User: The target is a Nudix hydrolase domain-containing protein from Thermosyntropha lipolytica.

Target sequence: MLQEKRVVTCFLESGGEILILRRSEQVGSYQGKWAGVSGYIDDTADKQALVEIEEETGLCGEDLRLIKRGKPLATEDEKLNVKWVVHPYLFHIKDRDKIKIDWEHKETKWIDPKEIDNYQTVPMLKETLARVYKS

Starting minibinder: NIIDEMIAVMERMLRELESKPDESEQHKNNIKLIRRFLSYLREMQSRGVTDPEELRKAYRRYRKIVQDVQ

Backbone model:
């Protein structure tokens, strides 16, 4: 049966645009696909959102303002034998120039949220974004 | 030390995966992921890395691989 895995997915917003990050060849799944800042929940989703943002972008608490926690959603991937339970977040950030990606991603892009369909993303990224971002 | 321990766990996980008659793409990806990380850890070991931040980042990556594979 599918293994349930709890993750956060965080969208960073600045100037009406959101950050998407392209997964590197060194990650465990969805290599080369576009995603938000994401990671496995160890303790609480709230704590993990901040941990992942700092690790994947270098931004810390004073750089961020939480805008919304979205209702979690589930998505299944039978090829990976997984049921993802995704906890969505939206944060505003002050300074795009502070972002420094790590080994988990190979590039970033700031996009108009409406353009998300133009990208090859991890499953349900658009639906995850919709939990925290209304146009 | 922590690098030696991470290598030992990764080697054990790799042996377990390689012993299974599983040809799924995820299984192959898991093996590839562990092999790549072992190469990285062995390079750290050969340099005698003691920097706490480097070790923390390696440990974070280690934890993610364990969670990916389980």
């Amino acid at each position: 049966m599918l293994q349930e895995k709890r993750v956060v997915t965080c969208f960073l917003e600045s100037g009406g645009e959101i950050l998407i990050l392209r997964r590197s060849e060194q990650v465990g799944s969805y290599q080369g696909k576009w995603a938000g800042v994401s990671g496995y929940i160890d303790d609480t989703a709230d704590k993990q959102a901040l941990v992942e943002i700092e690790e994947e972008t270098g931004l810390c608490g004073e750089d961020l303002r939480l805008i919304k926690r979205g209702k979690p959603l589930a998505t299944e991937d039978e090829k990976l034998n997984v049921k993802w339970v995704v906890h969505p977040y939206l944060f505003h950030i002050k300074d795009r120039d502070k972002i420094k990606i790590d080994w988990e991603h190979k590039e970033t892009k700031w996009i108009d949220p409406k353009e998300i369909d133009n990208y090859q993303t991890v499953p349900m990224l658009k639906e995850t974004l919709a939990r925290v971002y209304k146009s | 030390n922590i690098i030696d321990e991470m290598i030992a766990v990764m080697e054990r996980m790799l042996r377990e995966l390689e012993s299974k008659p599983d040809e799924s793409e995820q299984h192959k990806n898991n093996i590839k992921l562990i092999r790549r990380f072992l190469s990285y850890l062995r390079e750290m070991q050969s340099r005698g890395v003691t920097d706490p931040e480097e070790l923390r980042k390696a440990y974070r990556r280690y934890r993610k691989i364990v969670q990916d594979v389980q």

Advisor: All structures and binding outcomes here come from computation, not measurement.

User: What's the predicted effect on binding of swapping the binder's Q to M at position 26, R to K at 60, R to G at 61 and D to T at 68?

Advisor: Strongly negative. In the starting design, Q26 rests on target L80, R60 forms salt bridges with an acidic patch (target E52, E55, E56 and E104), R61 contacts target Q26 and W103, and D68 contacts target K5, G28 and Y40. The variant has no reliable docked structure, and no single swap can be blamed. The starting design remains the incumbent.

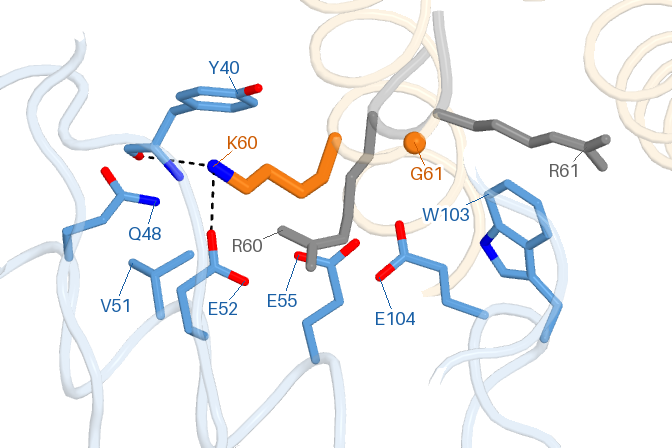
R to K at 60 and R to G at 61 near target E52, E55, W103 and E104, with old side chains gray, new ones orange and target residues blue. The close-ups each come from a single predicted structure, whose polar contacts are dashed; the text counts only contacts that most of the models share.

User: With Q to H at position 26, N to L at 30, Y to E at 40 and R to K at 61, would the binder lose grip?

Advisor: No, its predicted grip tightens. H26 still rests on target L80, and K61 retains arginine's hydrogen bond to target Q26 and packing against W103. Binder positions 30 and 40, previously without steady contacts, now graze target G28 and Q26 respectively. Binder L33 gains packing on target Q26, and binder K64 on target W103. Credit can't be divided, and all four swaps enter the new incumbent.

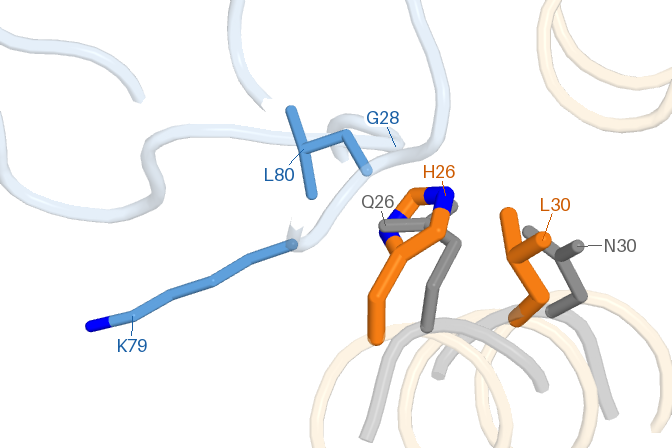
Q to H at 26 and N to L at 30, with target G28, K79 and L80.

User: Is binding preserved with H to L at position 26, L to Q at 33, E to K at 40 and Q to I at 67?

Advisor: No, it's predicted to fall sharply. The model cannot place this variant with confidence. Isoleucine can't reproduce binder Q67's side-chain hydrogen bond to target D42, and glutamine makes the contact with target Q26 at position 33 more polar. Either might contribute, as might the other swaps.

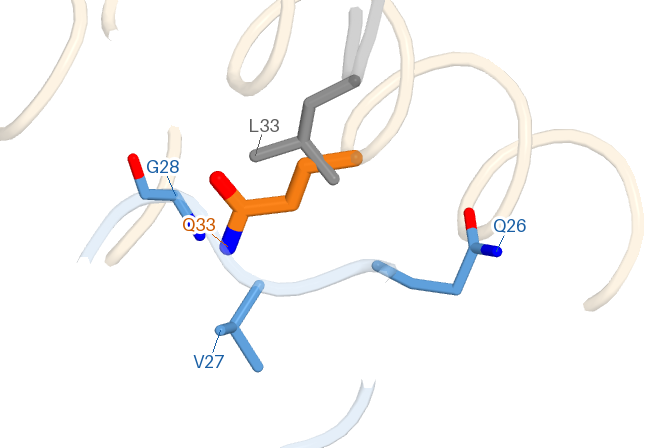
L to Q at 33, with target Q26, V27 and G28.

User: What's the effect of L to K at position 30, R to Y at 36, R to G at 60 and Q to M at 67?

Advisor: Strongly negative, as modelled. G60 hardly reaches target E55 and has no charge for the acidic patch, and binder R56 loses its salt bridge to E55 too. Y36 packs against target Q26 instead of bonding to the E25 backbone, K30 makes no lasting contact, and M67 drops the bond to target D42. Lost charge pairing is a plausible cause, though untested alone here.

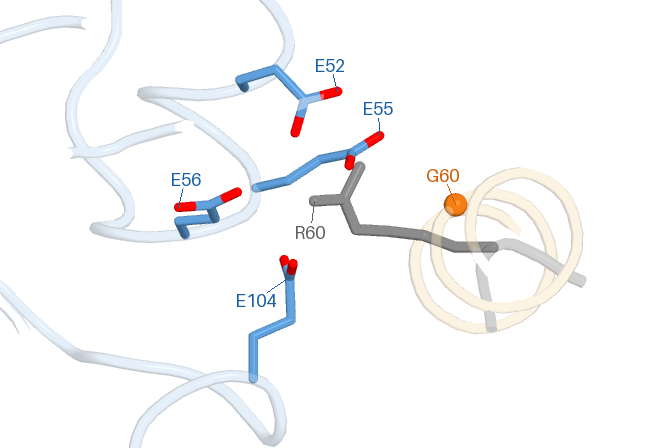
R to G at 60, with target E52, E55, E56 and E104.

User: Would R to N at position 56 loosen the grip?

Advisor: Yes, the predicted grip loosens. R56, on the binder's third helix, forms a salt bridge with target E55, which the short, neutral asparagine doesn't reach. Binder R60, a turn away, also loses its bridges to target E52, E56 and E104, so the damage seems to spread beyond the swapped position.

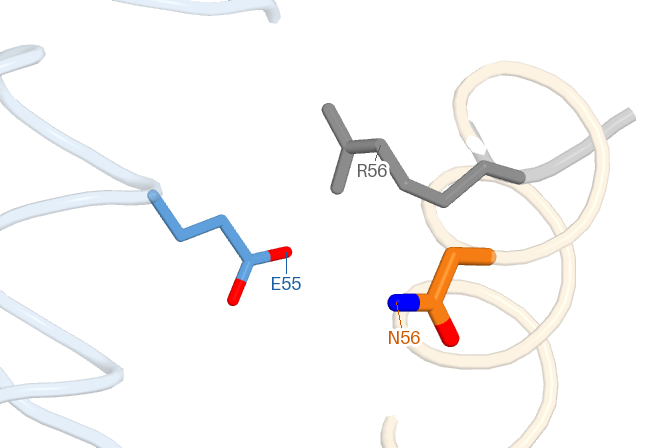
R to N at 56, with target E55.

User: Does binding survive L to F at position 33, K to R at 64, Q to P at 67 and Q to E at 70?

Advisor: No, the prediction is far weaker, with no trustworthy pose. Incumbent K64 pairs with target E52 and E104, while Q67's backbone bonds to target K5. Proline could distort the helix there, and the bulkier F33 might crowd target Q26, but these effects aren't separable.

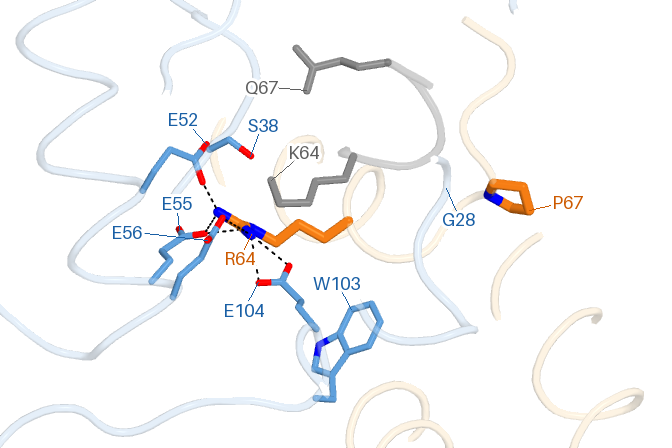
K to R at 64 and Q to P at 67, with target S38, E52, E56, W103 and E104.

User: What's the effect of Q to H at position 67?

Advisor: Neutral, by prediction. Histidine reproduces glutamine's backbone bond to target K5, packing on Y40 and hydrogen bond to D42, suggesting that either polar side chain fits. Binder R63 gains packing on target D42, while binder K61 loses its bond to target Q26. The incumbent keeps Q67.

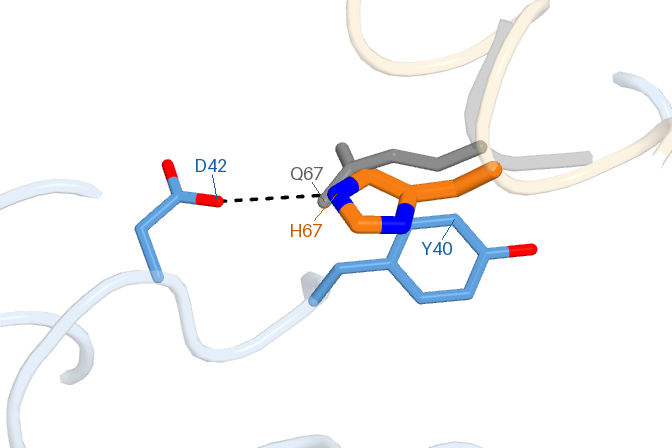
Q to H at 67, with target Y40 and D42.

User: Would the binder lose grip with E to Q at position 23?

Advisor: No, its computed grip stays about the same. This binder loop position has no steady contact with the target either way, which probably explains why removing its charge matters little. E23 stays.

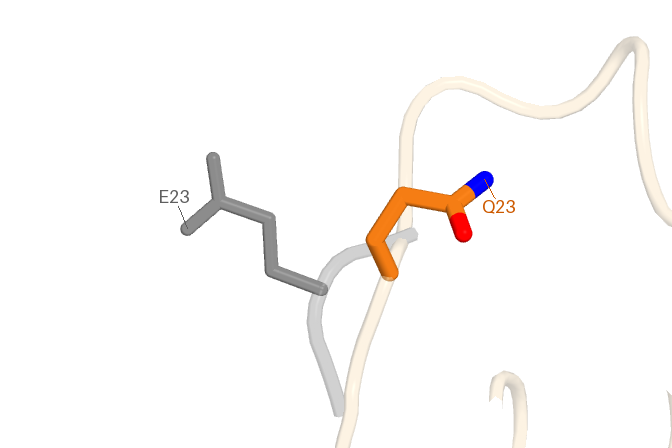
E to Q at 23, with no target residue near enough to draw.

User: Is binding preserved with H to Q at position 26, K to R at 32, S to R at 39 and R to K at 60?

Advisor: No, it's predicted to be much reduced. Binder Q26 still rests on target L80 and adds a bond to the G28 backbone, while positions 32 and 39 stay off the interface. K60 packs against target E55 but makes none of arginine's salt bridges, and binder R56 loses its own. Arginine's broad, branched tip may span the glutamates better than lysine's single amine, though that swap isn't isolated.

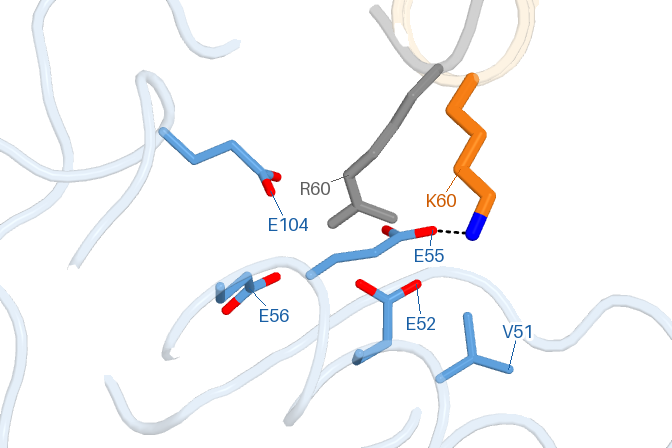
R to K at 60, with target V51, E52, E55, E56 and E104.

User: What's the effect of R to Y at position 56?

Advisor: About neutral in the prediction. Tyrosine gives up the salt bridge and only brushes target E55. Binder R60 trades target E56 and E104 for D42, and binder K64 picks up E55. That rearrangement may compensate in a way not seen with asparagine. R56 stays.

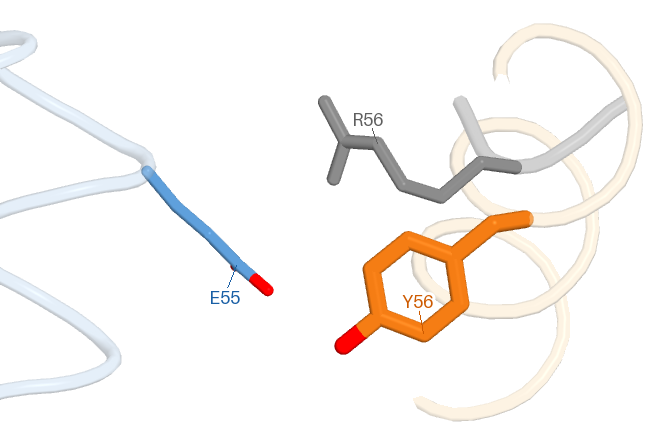
R to Y at 56, with target E55.

User: Would D to E at position 68 cost the binder its grip?

Advisor: Yes, the modelled grip loosens greatly. E68 keeps the bonds to target K5 and Y40 but loses the one to the G28 backbone. Binder R60 also loses its bridges to target E52, E56 and E104. The charge is unchanged, so I infer that the extra carbon shifts how the helix sits.

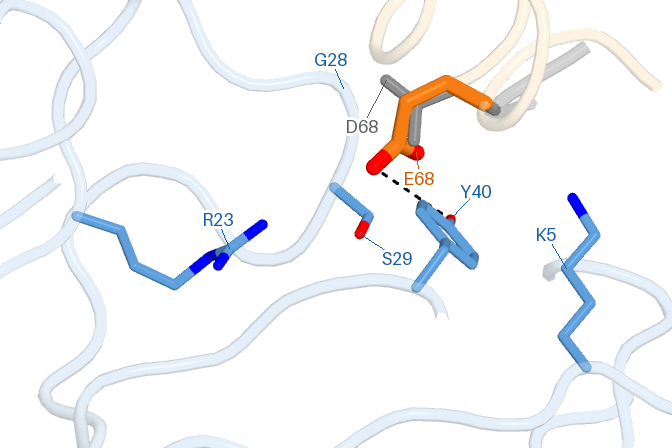
D to E at 68, with target K5, R23, G28, S29 and Y40.

User: Is binding preserved with N to E at position 29, R to S at 36, R to N at 56 and R to Y at 63?

Advisor: No, a large drop is predicted, and the docking is unreliable. The incumbent's R36 bonds to the target's E25 backbone, R56 pairs with E55 and R63 with D42. Removing these arginines while adding a glutamate probably suits this acidic surface poorly. Only N56 has a result of its own, a milder loss.

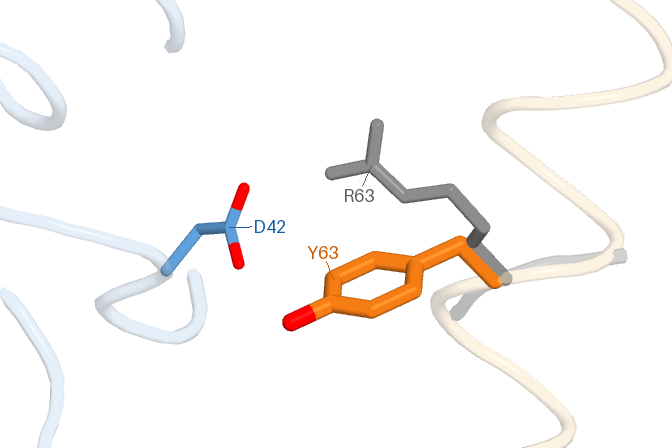
R to Y at 63, with target D42.

User: What's the effect of N to H at position 29?

Advisor: Positive, as computed. N29, on the binder's second helix, only grazes target Q31. Histidine hydrogen-bonds to Q31 and to the target's backbone at E25 and V27, and packs against G28 and Q31. Its larger ring, able to donate and accept hydrogen bonds, seems well matched to this loop's exposed backbone. This variant becomes the incumbent.

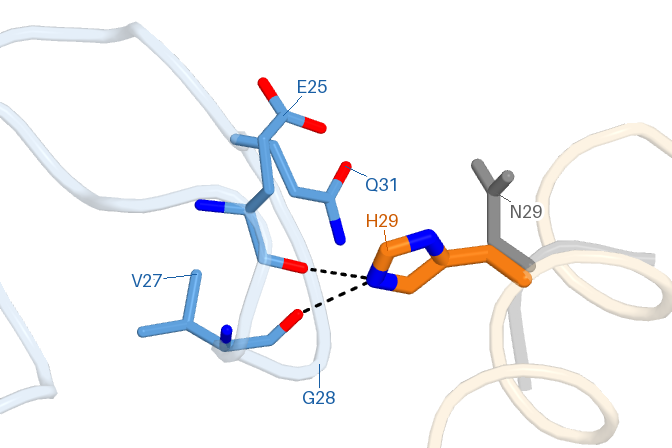
N to H at 29, with target E25, V27, G28 and Q31.

User: Would the grip loosen with H to Y at position 26, L to K at 33, R to Q at 36 and K to E at 64?

Advisor: Yes, drastically, according to the model, which finds no dependable pose. Incumbent K64 pairs with target E52, E56 and E104, so a glutamate there would probably be repelled. The other swaps alter residues resting on target L80 and Q26, so charge reversal may be only part of the cause.

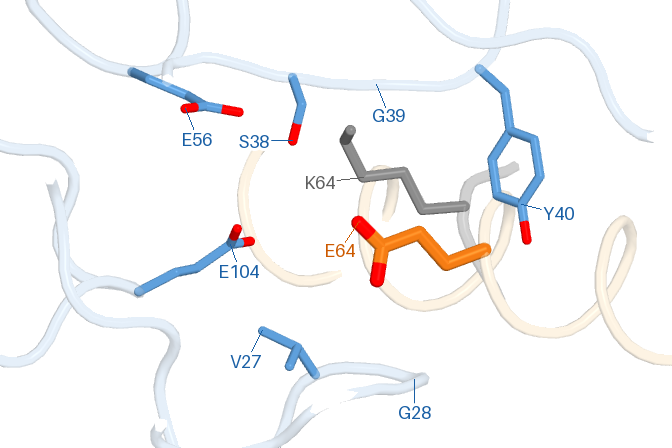
K to E at 64, with target S38, G39, Y40, E56 and E104.

User: Is binding preserved with L to Y at position 33?

Advisor: No, predicted binding falls steeply, leaving no credible docked structure. Binder L33 packs against target Q26, and that loop may have too little room for an aromatic ring. Variants carrying F, Q or K here also fare badly, consistent with a preference for leucine's size and nonpolar surface, although they include other swaps.

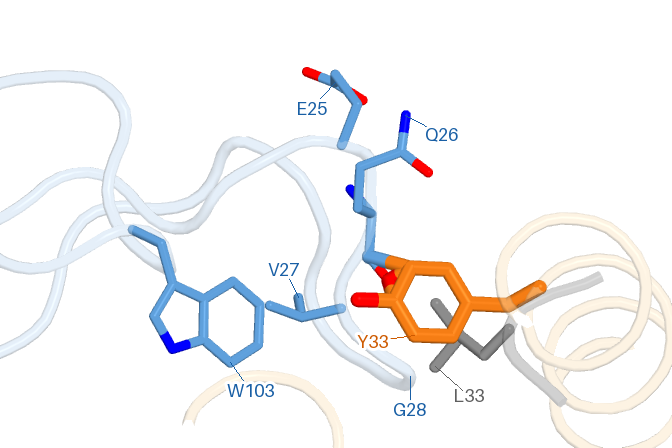
L to Y at 33, with target E25, Q26, V27, G28 and W103.

User: What's the effect of R to A at position 56?

Advisor: Negative, by prediction. Alanine loses the salt bridge to target E55, and a new bond from binder D68 to the target's G28 backbone evidently doesn't compensate. Taken with asparagine and tyrosine, this suggests that position 56 needs enough length to reach E55, with charge less essential.

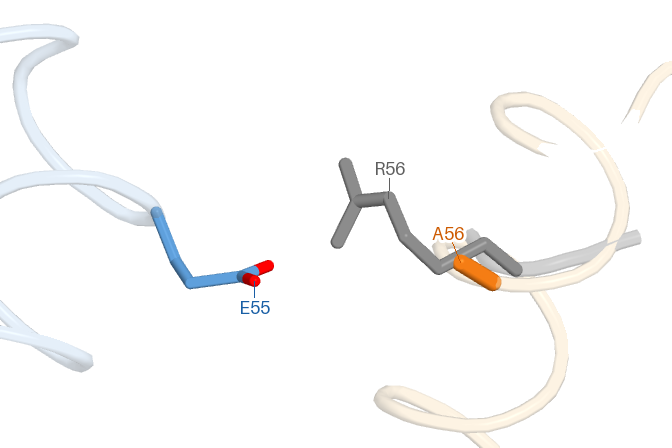
R to A at 56, with target E55.

User: Would the binder lose grip with L to F at position 33, R to F at 63, K to H at 64 and Q to V at 67?

Advisor: Yes, its predicted grip is far looser and its placement uncertain. Phenylalanine and mostly neutral histidine are poor substitutes for the charges pairing with target D42 and the acidic patch. Valine lacks a side-chain partner for D42, and position 33 again carries a ring. Any of these could contribute.

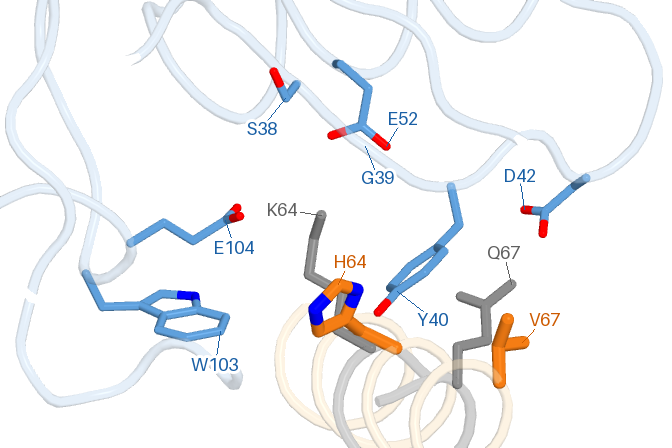
K to H at 64 and Q to V at 67, overlaid on the incumbent's pose, with target Y40, D42, E52, W103 and E104.

User: Is binding preserved with D to S at position 68?

Advisor: No, it's expected to drop sharply, and no convincing pose emerges. Binder D68 bonds to target Y40, packs against G28 and meets K5 through its backbone. Serine is shorter and uncharged. Since glutamate also fares badly, the site seems to need both aspartate's length and its carboxylate.

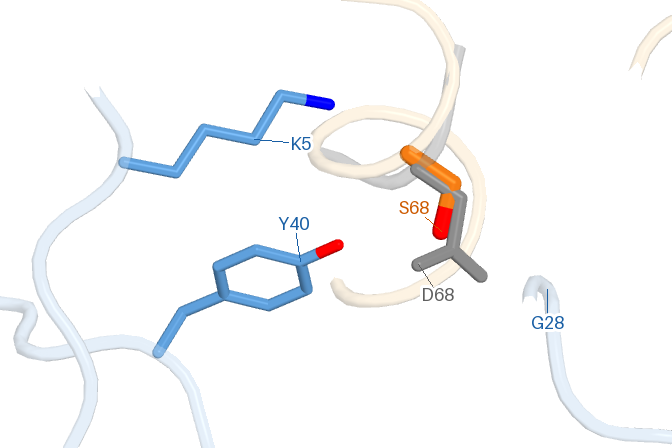
D to S at 68, overlaid on the incumbent's pose, with target K5, G28 and Y40.

User: What's the effect of H to R at position 26?

Advisor: Strongly negative in the model. Arginine keeps histidine's packing on target L80 and its bond to the G28 backbone, but brings a positive charge close to target K5. Binder R36 also loses its packing on target Q26. Repulsion from K5 is the likely explanation, despite the acidic surface elsewhere.

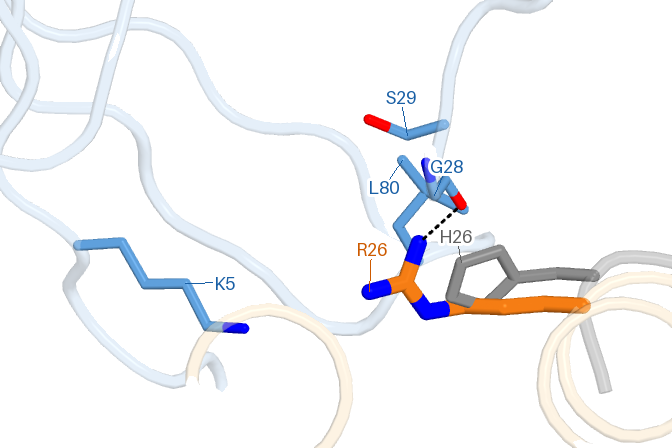
H to R at 26, with target K5, G28, S29 and L80.

User: Which design comes out best overall?

Advisor: The incumbent, carrying Q to H at position 26, N to H at 29, N to L at 30, Y to E at 40 and R to K at 61. Its predicted binding is far better than the starting design's, and its modelled interface is confident.

Final sequence: NIIDEMIAVMERMLRELESKPDESEHHKHLIKLIRRFLSELREMQSRGVTDPEELRKAYRKYRKIVQDVQ

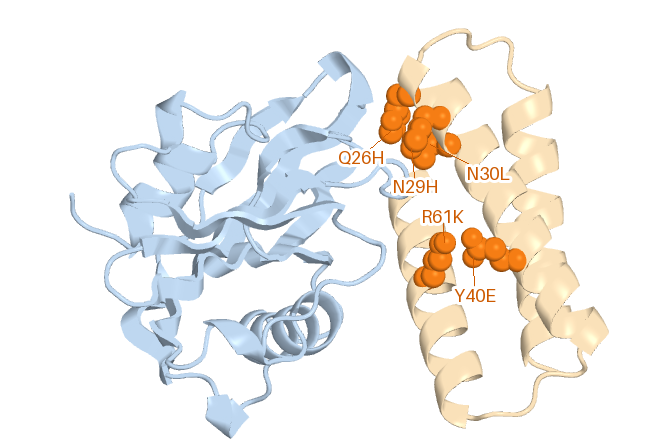
The whole final complex, with the target pale blue, the binder pale orange and side chains that differ from the start as orange spheres.

User: What does this target want from a binder?

Advisor: The predictions favor positive side chains along the third helix: arginine at 60 and lysine at 64 for the target's acidic patch, and arginine at 63 for target D42, although evidence for these comes from combined swaps. Position 56 favors a long side chain, arginine or tyrosine, reaching target E55, while K61 rests against target W103. Near the helix end, they favor glutamine or histidine at 67 and specifically aspartate at 68, beside target K5 and Y40.

On the second helix, they favor histidine at 29 to bond with the target loop from E25 to Q31, leucine at 33 against target Q26, and a mostly neutral residue such as histidine at 26 against target L80.

They argue against arginine at 26 near target K5, an aromatic ring at 33, short side chains at 56, lengthening or shrinking D68, and stripping positive charge from the face that meets the target's glutamates.